User: The target is the FAD-binding domain-containing protein from Aspergillus oryzae.

Target sequence: MVAPATHDEVAKVFHNWSPPIRDLIAKFPEKLMKWGIFDMADHPAPTYASGRVAILGDAAHASTPFLGAGGAMGIEDALAMASAMQIVRDAETSAATIPAALQAFSAVRLERSQWLVQSSREMGAIFQCRDPSAGSDGNRWRVEAEQRTKKIWEFDVDGMVEQIRLEFEQRMAKAAHHLKEFMSCPAE

Starting nanobody, numbered sequentially along the chain: EVQLQASGGGLVQAGGSLRLSCAASGRDLRFFATAWFRQAPGKEREFVTAIAGSKGRTSYTDSVKGRFTISRDNAKNTVYLEMNSLKPEDTAVYYCATPRYPNGPPSDYESDYYYWGQGTQVTVSS

Here is the predicted structure of the unmutated complex.
């Protein structure tokens, strides 16, 4: 994502630019950073949790910057994970407790975060006038941006936290049923 | 599979009342906004009202404020539209809809809704 760059590297890229621009570049510090723009839209993670391990933030759902909400998704992930860990803290300990909480986190976060990844890519195409539905119509660009921004900022965080709790309860109930089935079967 | 079943339409005299129902299967409406849209003959479909999933925040188009009330029964997984003081201009096919993703706002944009019921006819005679 971020890589070091050198003064010579930048000077080479701009060698055909006007003298005032080249003079400005000559004043750049010796050590620079360059930013890659990446997303996971083509290779979405199938899950954010396995066993006792989870991924969140950019590790799970890196997005382009065109909606400016990647950091906000990371903060939402942190709240979701904190809620899941509070549930673990309050639950009776078993081998299923942590995996169930992490799977609840993953189940609840997967669709929204991957929607943002895809939506951010789409907004980038719209800004660059490459989306056929919006073309170069500035009113349509504004409507697209307003609709997507509203979905980002008017998200029901309390609903998310409640959904995590219900997902956890369902998975713990399923684990308890599975254990009963196992204990009821003769050994073969 | 998500299915929405709209019902409760009919013929009513101006000033009368009707209650529409939108029953959902394959989706827990506690976590999804549900909206009513309507389409009068020869007109585009228009937003009427929506209720958010959690907390039940509501939104209404101006022409129905004070006359229509949206509500949800979580036990029946059903959203209701109570329509009072009906006017001939309320005549339309009424559709219920829900978005693809949970925990979003009660949007008035038709394009934010992914799953749609078949609709129920409301006719208000003068």
């Amino acid at each position: 994502m971020v890589a070091p760059a050198t003064h010579d590297e930048v000077a080479k890229v701009f060698h055909n630019w006007s003298p005032p621009i080249r003079d400005l570049i000559a004043k750049f510090p010796e050590k620079l950073m360059k930013w890659g723009i990446f997303d996971m839209a083509d290779h979405p993670a199938p899950t954010y949790a396995s066993g006792r391990v989870a991924i969140l933030g950019d590790a799970a759902h890196a997005s382009t910057p065109f909606l400016g909400a990647g950091g906000a998704m990371g903060i939402e992930d942190a709240l979701a994970m904190a809620s899941a860990m509070q549930i673990v803290r309050d639950a009776e300990t078993s081998a299923a407790t942590i995996p169930a909480a992490l799977q609840a986190f993953s189940a609840v976060r997967l669709e929204r975060s991957q929607w943002l990844v895809q939506s951010s890519r789409e907004m980038g195409a719209i800004f660059q006038c490459r989306d056929p539905s919006a073309g170069s119509d500035g009113n349509r660009w504004r409507v697209e941006a307003e609709q997507r921004t509203k979905k980002i900022w008017e998200f029901d965080v309390d609903g998310m936290v409640e959904q995590i709790r219900l997902e956890f309860e369902q998975r713990m109930a399923k684990a308890a049923h599975h254990l009963k089935e196992f204990m009821s079967c003769p050994a073969e | 599979e998500v299915q929405l079943q709209a019902s409760g339409g009919g013929l009513v005299q101006a000033g009368g009342s009707l209650r529409l129902s939108c029953a959902a299967s394959g989706r827990d409406l506690r976590f999804f906004a549900t909206a009513w849209f309507r389409q009068a003959p020869g007109k585009e479909r228009e937003f009427v009202t929506a209720i958010a999933g959690s907390k039940g925040r509501t939104s209404y188009t101006d022409s129905v404020k004070g006359r229509f009330t949206i509500s949800r029964d979580n036990a029946k997984n059903t959203v209701y539209l109570e329509m009072n003081s009906l006017k001939p201009e309320d005549t339309a096919v009424y559709y219920c809809a829900t978005p693809r993703y949970p925990n979003g706002p009660p949007s008035d944009y038709e394009s934010d809704y992914y799953y749609w019921g078949q609709g129920t006819q409301v006719t208000v005679s003068s």

Expert: Every structure and binding outcome here is computed, and none has been checked by experiment.

User: True or false: changing the binder's tyrosine 109 to leucine would outperform the starting design.

Expert: False, the two are predicted to tie. Leucine rests against the target's Gln147 as the tyrosine in CDR3 does, so that contact seems not to need a ring. The starting design remains the running best.

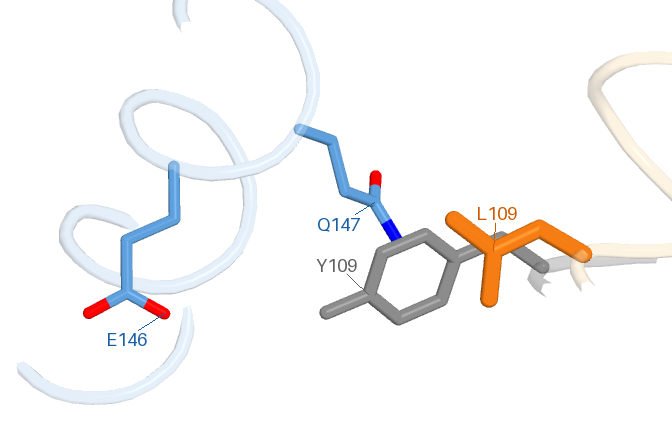
Tyrosine 109 to leucine near the target's Glu146 and Gln147, with the old side chain gray, the new one orange and target residues blue. Throughout, dashed lines are the polar contacts of just the one model drawn; the text goes by what most predictions agree on, which may be fewer bonds.

User: Tell me plainly whether phenylalanine 31 to serine helps or harms predicted binding.

Expert: It harms it. In CDR1, Phe31 lies against Glu162, Gln163 and Leu166 on a target helix, while the serine variant has no reliable modelled pose. A small polar side chain probably cannot cover that surface.

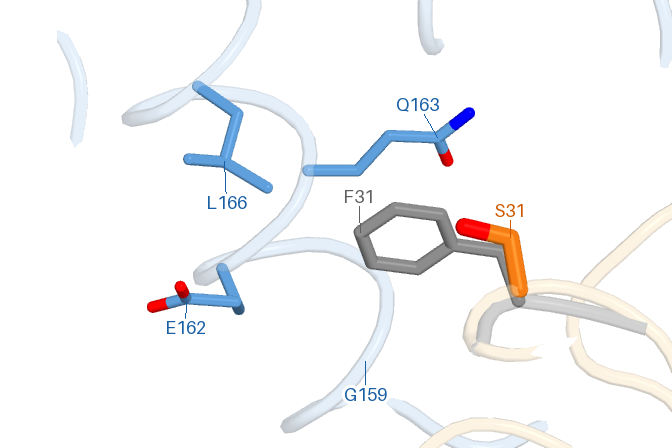
Phenylalanine 31 to serine, overlaid on the earlier pose, with the target's Glu162, Gln163 and Leu166.

User: Does phenylalanine 32 to tyrosine improve predicted binding?

Expert: Yes. Phe32 in CDR1 has no stable contact, whereas tyrosine hydrogen-bonds to the target's Glu111, so the added hydroxyl likely gives the ring a useful role. The binder's Arg27 and Lys55 also gain salt bridges to Glu111 and Asp156, respectively. This becomes the running best.

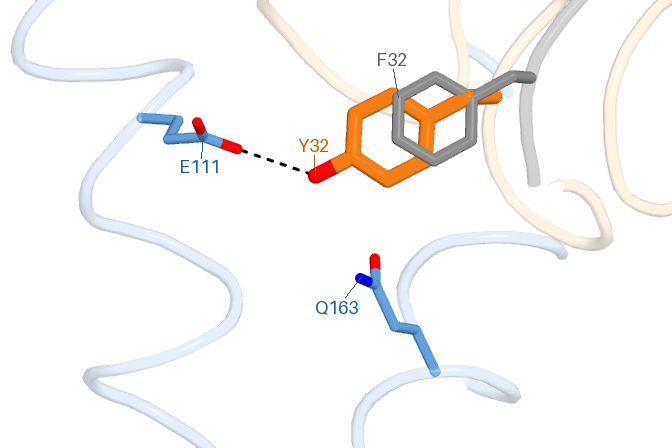
Phenylalanine 32 to tyrosine, with the target's Glu111 and Gln163.

User: True or false: asparagine 103 to serine would outperform the running best.

Expert: False, it is predicted to do far worse. Asn103 in CDR3 nestles against the target's Phe155, Asp156 and Gly159, pairs backbone to backbone with Asp156, and hydrogen-bonds to Gln163. Serine yields no dependable pose, perhaps because it is too short to fill the site and reach Gln163.

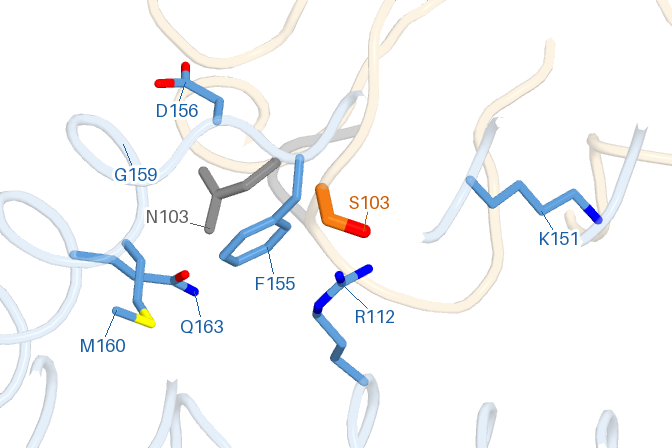
Asparagine 103 to serine, overlaid on the earlier pose, with the target's Phe155, Asp156, Gly159 and Gln163.

User: Does tyrosine 101 to methionine help or harm in the predictions?

Expert: It helps. Methionine keeps this CDR3 position's contacts with the target's Trp115 and Lys151 and adds Arg112. Its flexible, nonpolar chain may fit better between the indole and the long basic side chains. The binder's Arg100 replaces Arg27 in bridging to Glu111, and Tyr109 gains a hydrogen bond to Gln147. This is the new running best.

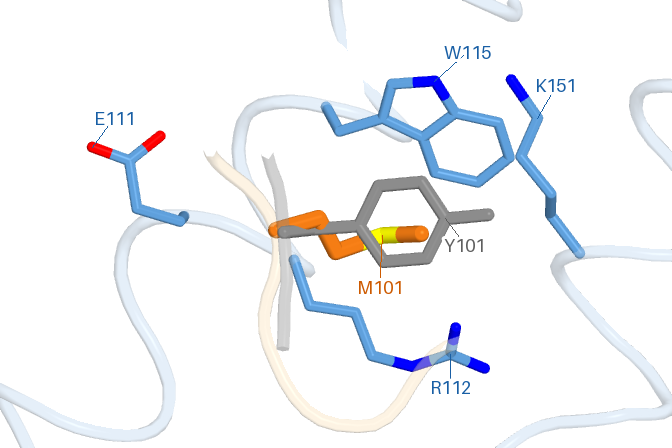
Tyrosine 101 to methionine, with the target's Arg112, Trp115 and Lys151.

User: Do phenylalanine 31 to leucine and proline 102 to isoleucine together improve predicted binding?

Expert: No, they make it far worse, and the model finds no convincing pose. Phe31 covers the target's Glu162, Gln163 and Leu166, while Pro102 in CDR3 only grazes Val108, Glu111, Phe155 and Gln163. Losing the aromatic ring, the proline's rigidity or both could be responsible.

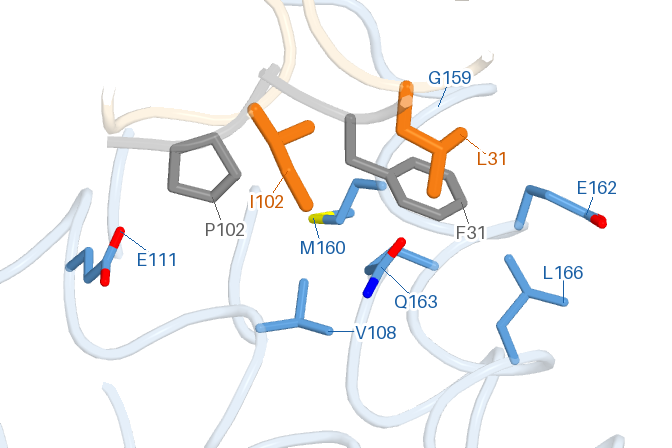
Phenylalanine 31 to leucine and proline 102 to isoleucine, with the target's Val108, Glu111, Gln163 and Leu166.

User: True or false: proline 99 to aspartate with arginine 100 to lysine would outperform the running best.

Expert: True, the pair is predicted to do better. In CDR3, Pro99 has no lasting contact, but aspartate forms a salt bridge with the target's Lys151. Lys100 only brushes Glu111, giving up the arginine's salt bridge, which the binder's Arg27 resumes. The new charge pairing is a plausible cause, though neither substitution is tested alone. Both carry forward in the running best.

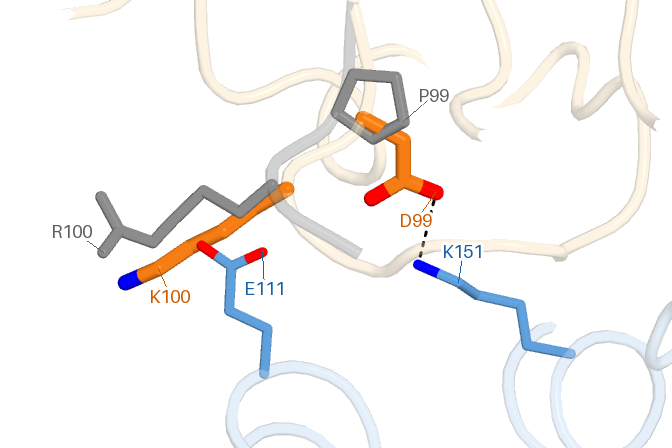
Proline 99 to aspartate and arginine 100 to lysine, with the target's Glu111 and Lys151.

User: Tell me plainly whether phenylalanine 31 to leucine with methionine 101 to tyrosine helps or harms.

Expert: It harms predicted binding. Leu31 touches only the target's Gln163, losing Gly159, Glu162 and Leu166. Tyr101 keeps Trp115 but trades Arg112 and Lys151 for Glu111. The binder's Arg27 also loses its salt bridge, and Tyr32 loses a hydrogen bond it has by now made with Gln163. Either substitution could contribute.

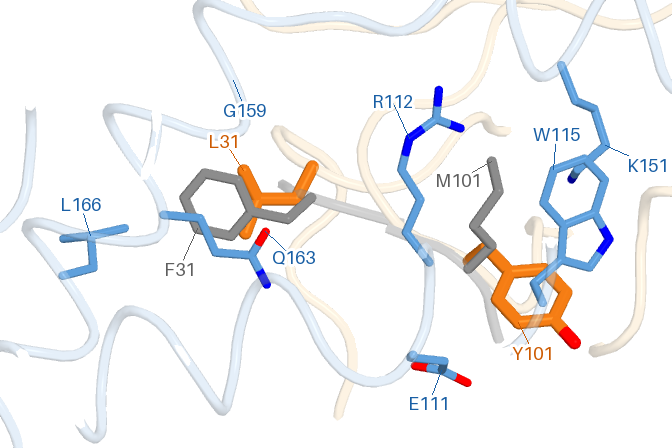
Phenylalanine 31 to leucine and methionine 101 to tyrosine, with the target's Trp115, Gln163 and Leu166.

User: Does asparagine 103 to lysine improve predicted binding?

Expert: No, it makes it much worse, with no trustworthy pose. Asn103 holds its hydrogen bonds to the target's Asp156 and Gln163 and now touches Met160 too. A positive charge may be hard to accommodate beside nonpolar Phe155 and Met160.

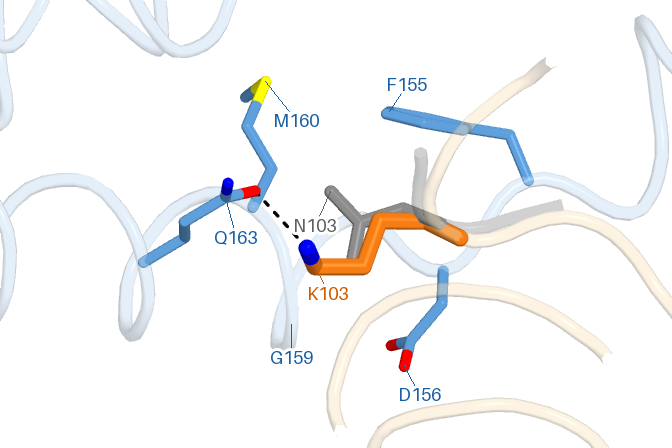
Asparagine 103 to lysine, with the target's Phe155, Asp156, Met160 and Gln163.

User: True or false: proline 102 to tyrosine would outperform the running best.

Expert: False, it is expected to fall far behind. Pro102 now sits against the target's Glu111 and Arg112, and the tyrosine variant cannot be placed with confidence. Proline may be shaping the loop between the binder's Met101 and Asn103, or there may be little room for anything larger.

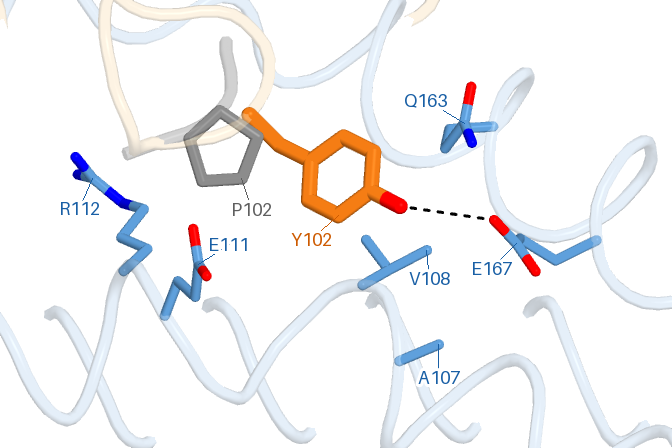
Proline 102 to tyrosine, with the target's Val108, Glu111 and Arg112.

User: Does lysine 55 to arginine help or harm predicted binding?

Expert: Neither, really. In the running best, Lys55 of CDR2 hardly reaches the target's Asp158. Arginine makes a salt bridge there, but the added contact brings no clear benefit, so lysine stays.

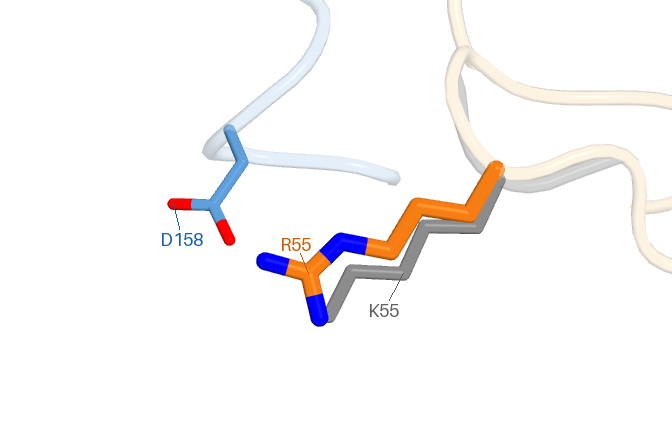
Lysine 55 to arginine, with the target's Asp158.

User: Does aspartate 28 to threonine improve predicted binding?

Expert: No, it's roughly neutral. Asp28 in CDR1 only skims the target's Leu166, and threonine makes no consistent contact, so there seems little to lose.

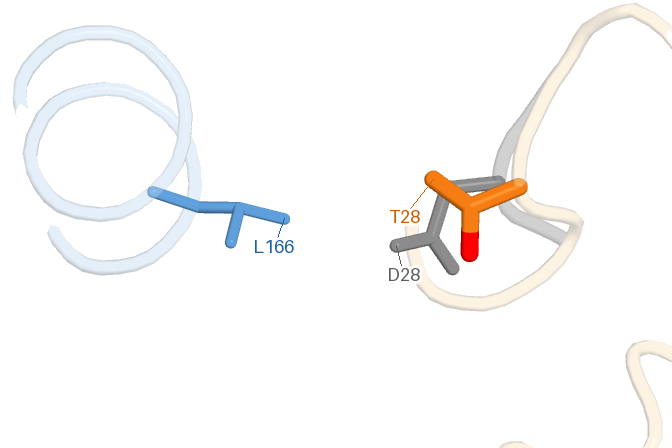
Aspartate 28 to threonine, with the target's Leu166.

User: True or false: glycine 56 to alanine would outperform the running best.

Expert: False, they are predicted to tie. Neither residue at this CDR2 position engages the target steadily, and the loop appears to tolerate the extra methyl group.

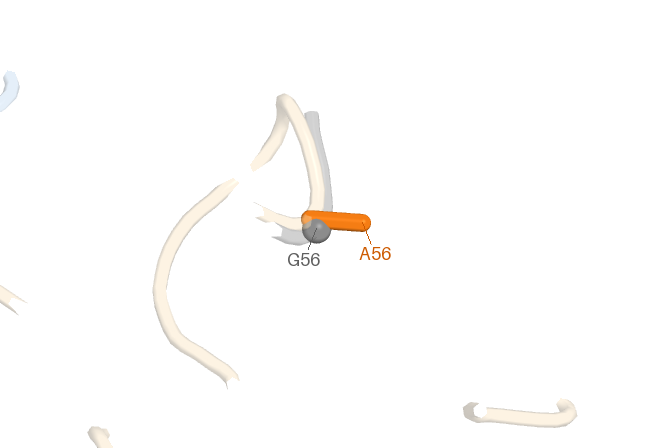
Glycine 56 to alanine, with no target residue near enough to draw.

User: Tell me plainly whether aspartate 99 to tyrosine with methionine 101 to tyrosine helps or harms.

Expert: It harms predicted binding. Uncharged Tyr99 loses the salt bridge and scarcely meets the target's Lys151. Tyr101 keeps Arg112 and Trp115 and adds Glu111, but also leaves Lys151. Weakening the hold on that lysine may explain the result, though the two effects cannot be separated.

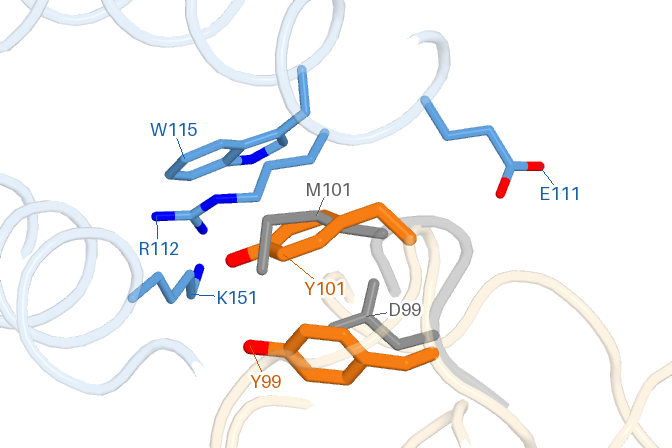
Aspartate 99 to tyrosine and methionine 101 to tyrosine, with the target's Arg112, Trp115 and Lys151.

User: Do asparagine 103 to tyrosine and aspartate 112 to glutamine together improve predicted binding?

Expert: No, they are roughly neutral. Tyr103 preserves the asparagine's contacts, including hydrogen bonds to the target's Asp156 and Gln163, and adds Arg112, so a large neutral residue can evidently fit. The binder's Gln112, in CDR3, exchanges a salt bridge to Lys151 for a hydrogen bond and also touches Gln147. Gains and losses may cancel, and the running best is unchanged.

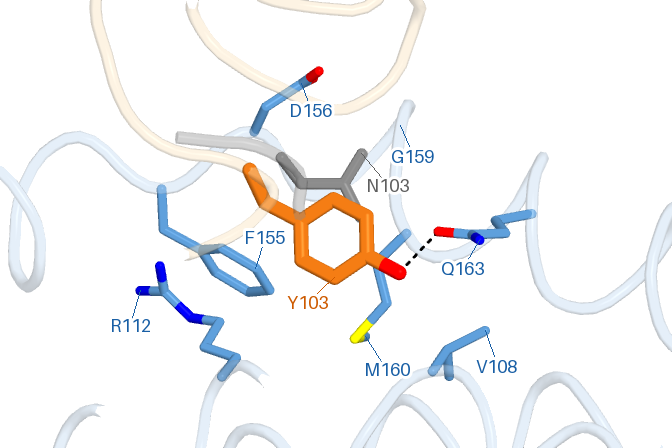
Asparagine 103 to tyrosine, with the target's Arg112, Phe155, Asp156 and Gln163.

User: Which design comes out best, and what does this target want from a binder?

Expert: The best carries phenylalanine 32 to tyrosine, proline 99 to aspartate, arginine 100 to lysine and tyrosine 101 to methionine. It is predicted to bind far better than the start, with moderate confidence in the modelled interface.

Final sequence: EVQLQASGGGLVQAGGSLRLSCAASGRDLRFYATAWFRQAPGKEREFVTAIAGSKGRTSYTDSVKGRFTISRDNAKNTVYLEMNSLKPEDTAVYYCATDKMPNGPPSDYESDYYYWGQGTQVTVSS

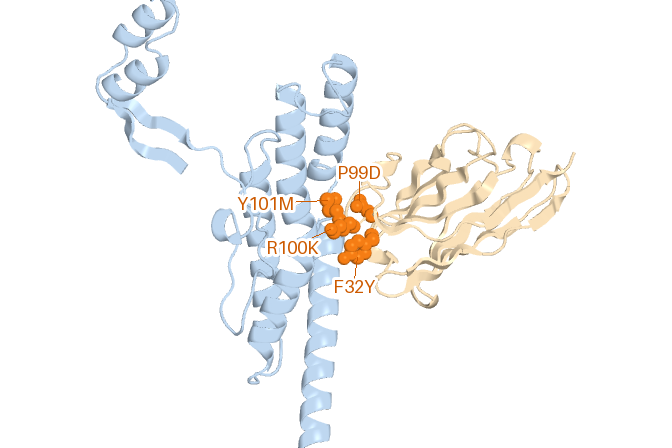
The whole final complex, with the target pale blue, the binder pale orange and side chains that differ from the start as orange spheres.

The predictions favor a CDR3 with flexible, nonpolar Met101 against the target's Arg112, Trp115 and Lys151, followed by compact, rigid Pro102. Position 103 seems to need a neutral side chain able to cover Phe155 and Met160 and hydrogen-bond to Gln163. Asparagine does so, as does tyrosine in its paired variant. In CDR1, they favor aromatic Phe31 along the helix bearing Leu166, and the hydroxyl of Tyr32 near Glu111 and Gln163.

Around this core, the favored design matches charges: the binder's Asp99 and Asp112 meet the target's Lys151, Arg27 meets Glu111, and Arg57 meets Glu154. Binder positions 28, 55, 56 and 109 tolerate the substitutions tried without predicted gain. The predictions argue against shrinking Phe31, replacing Pro102 with something bulky, returning to tyrosine at 101, or placing serine or lysine at 103.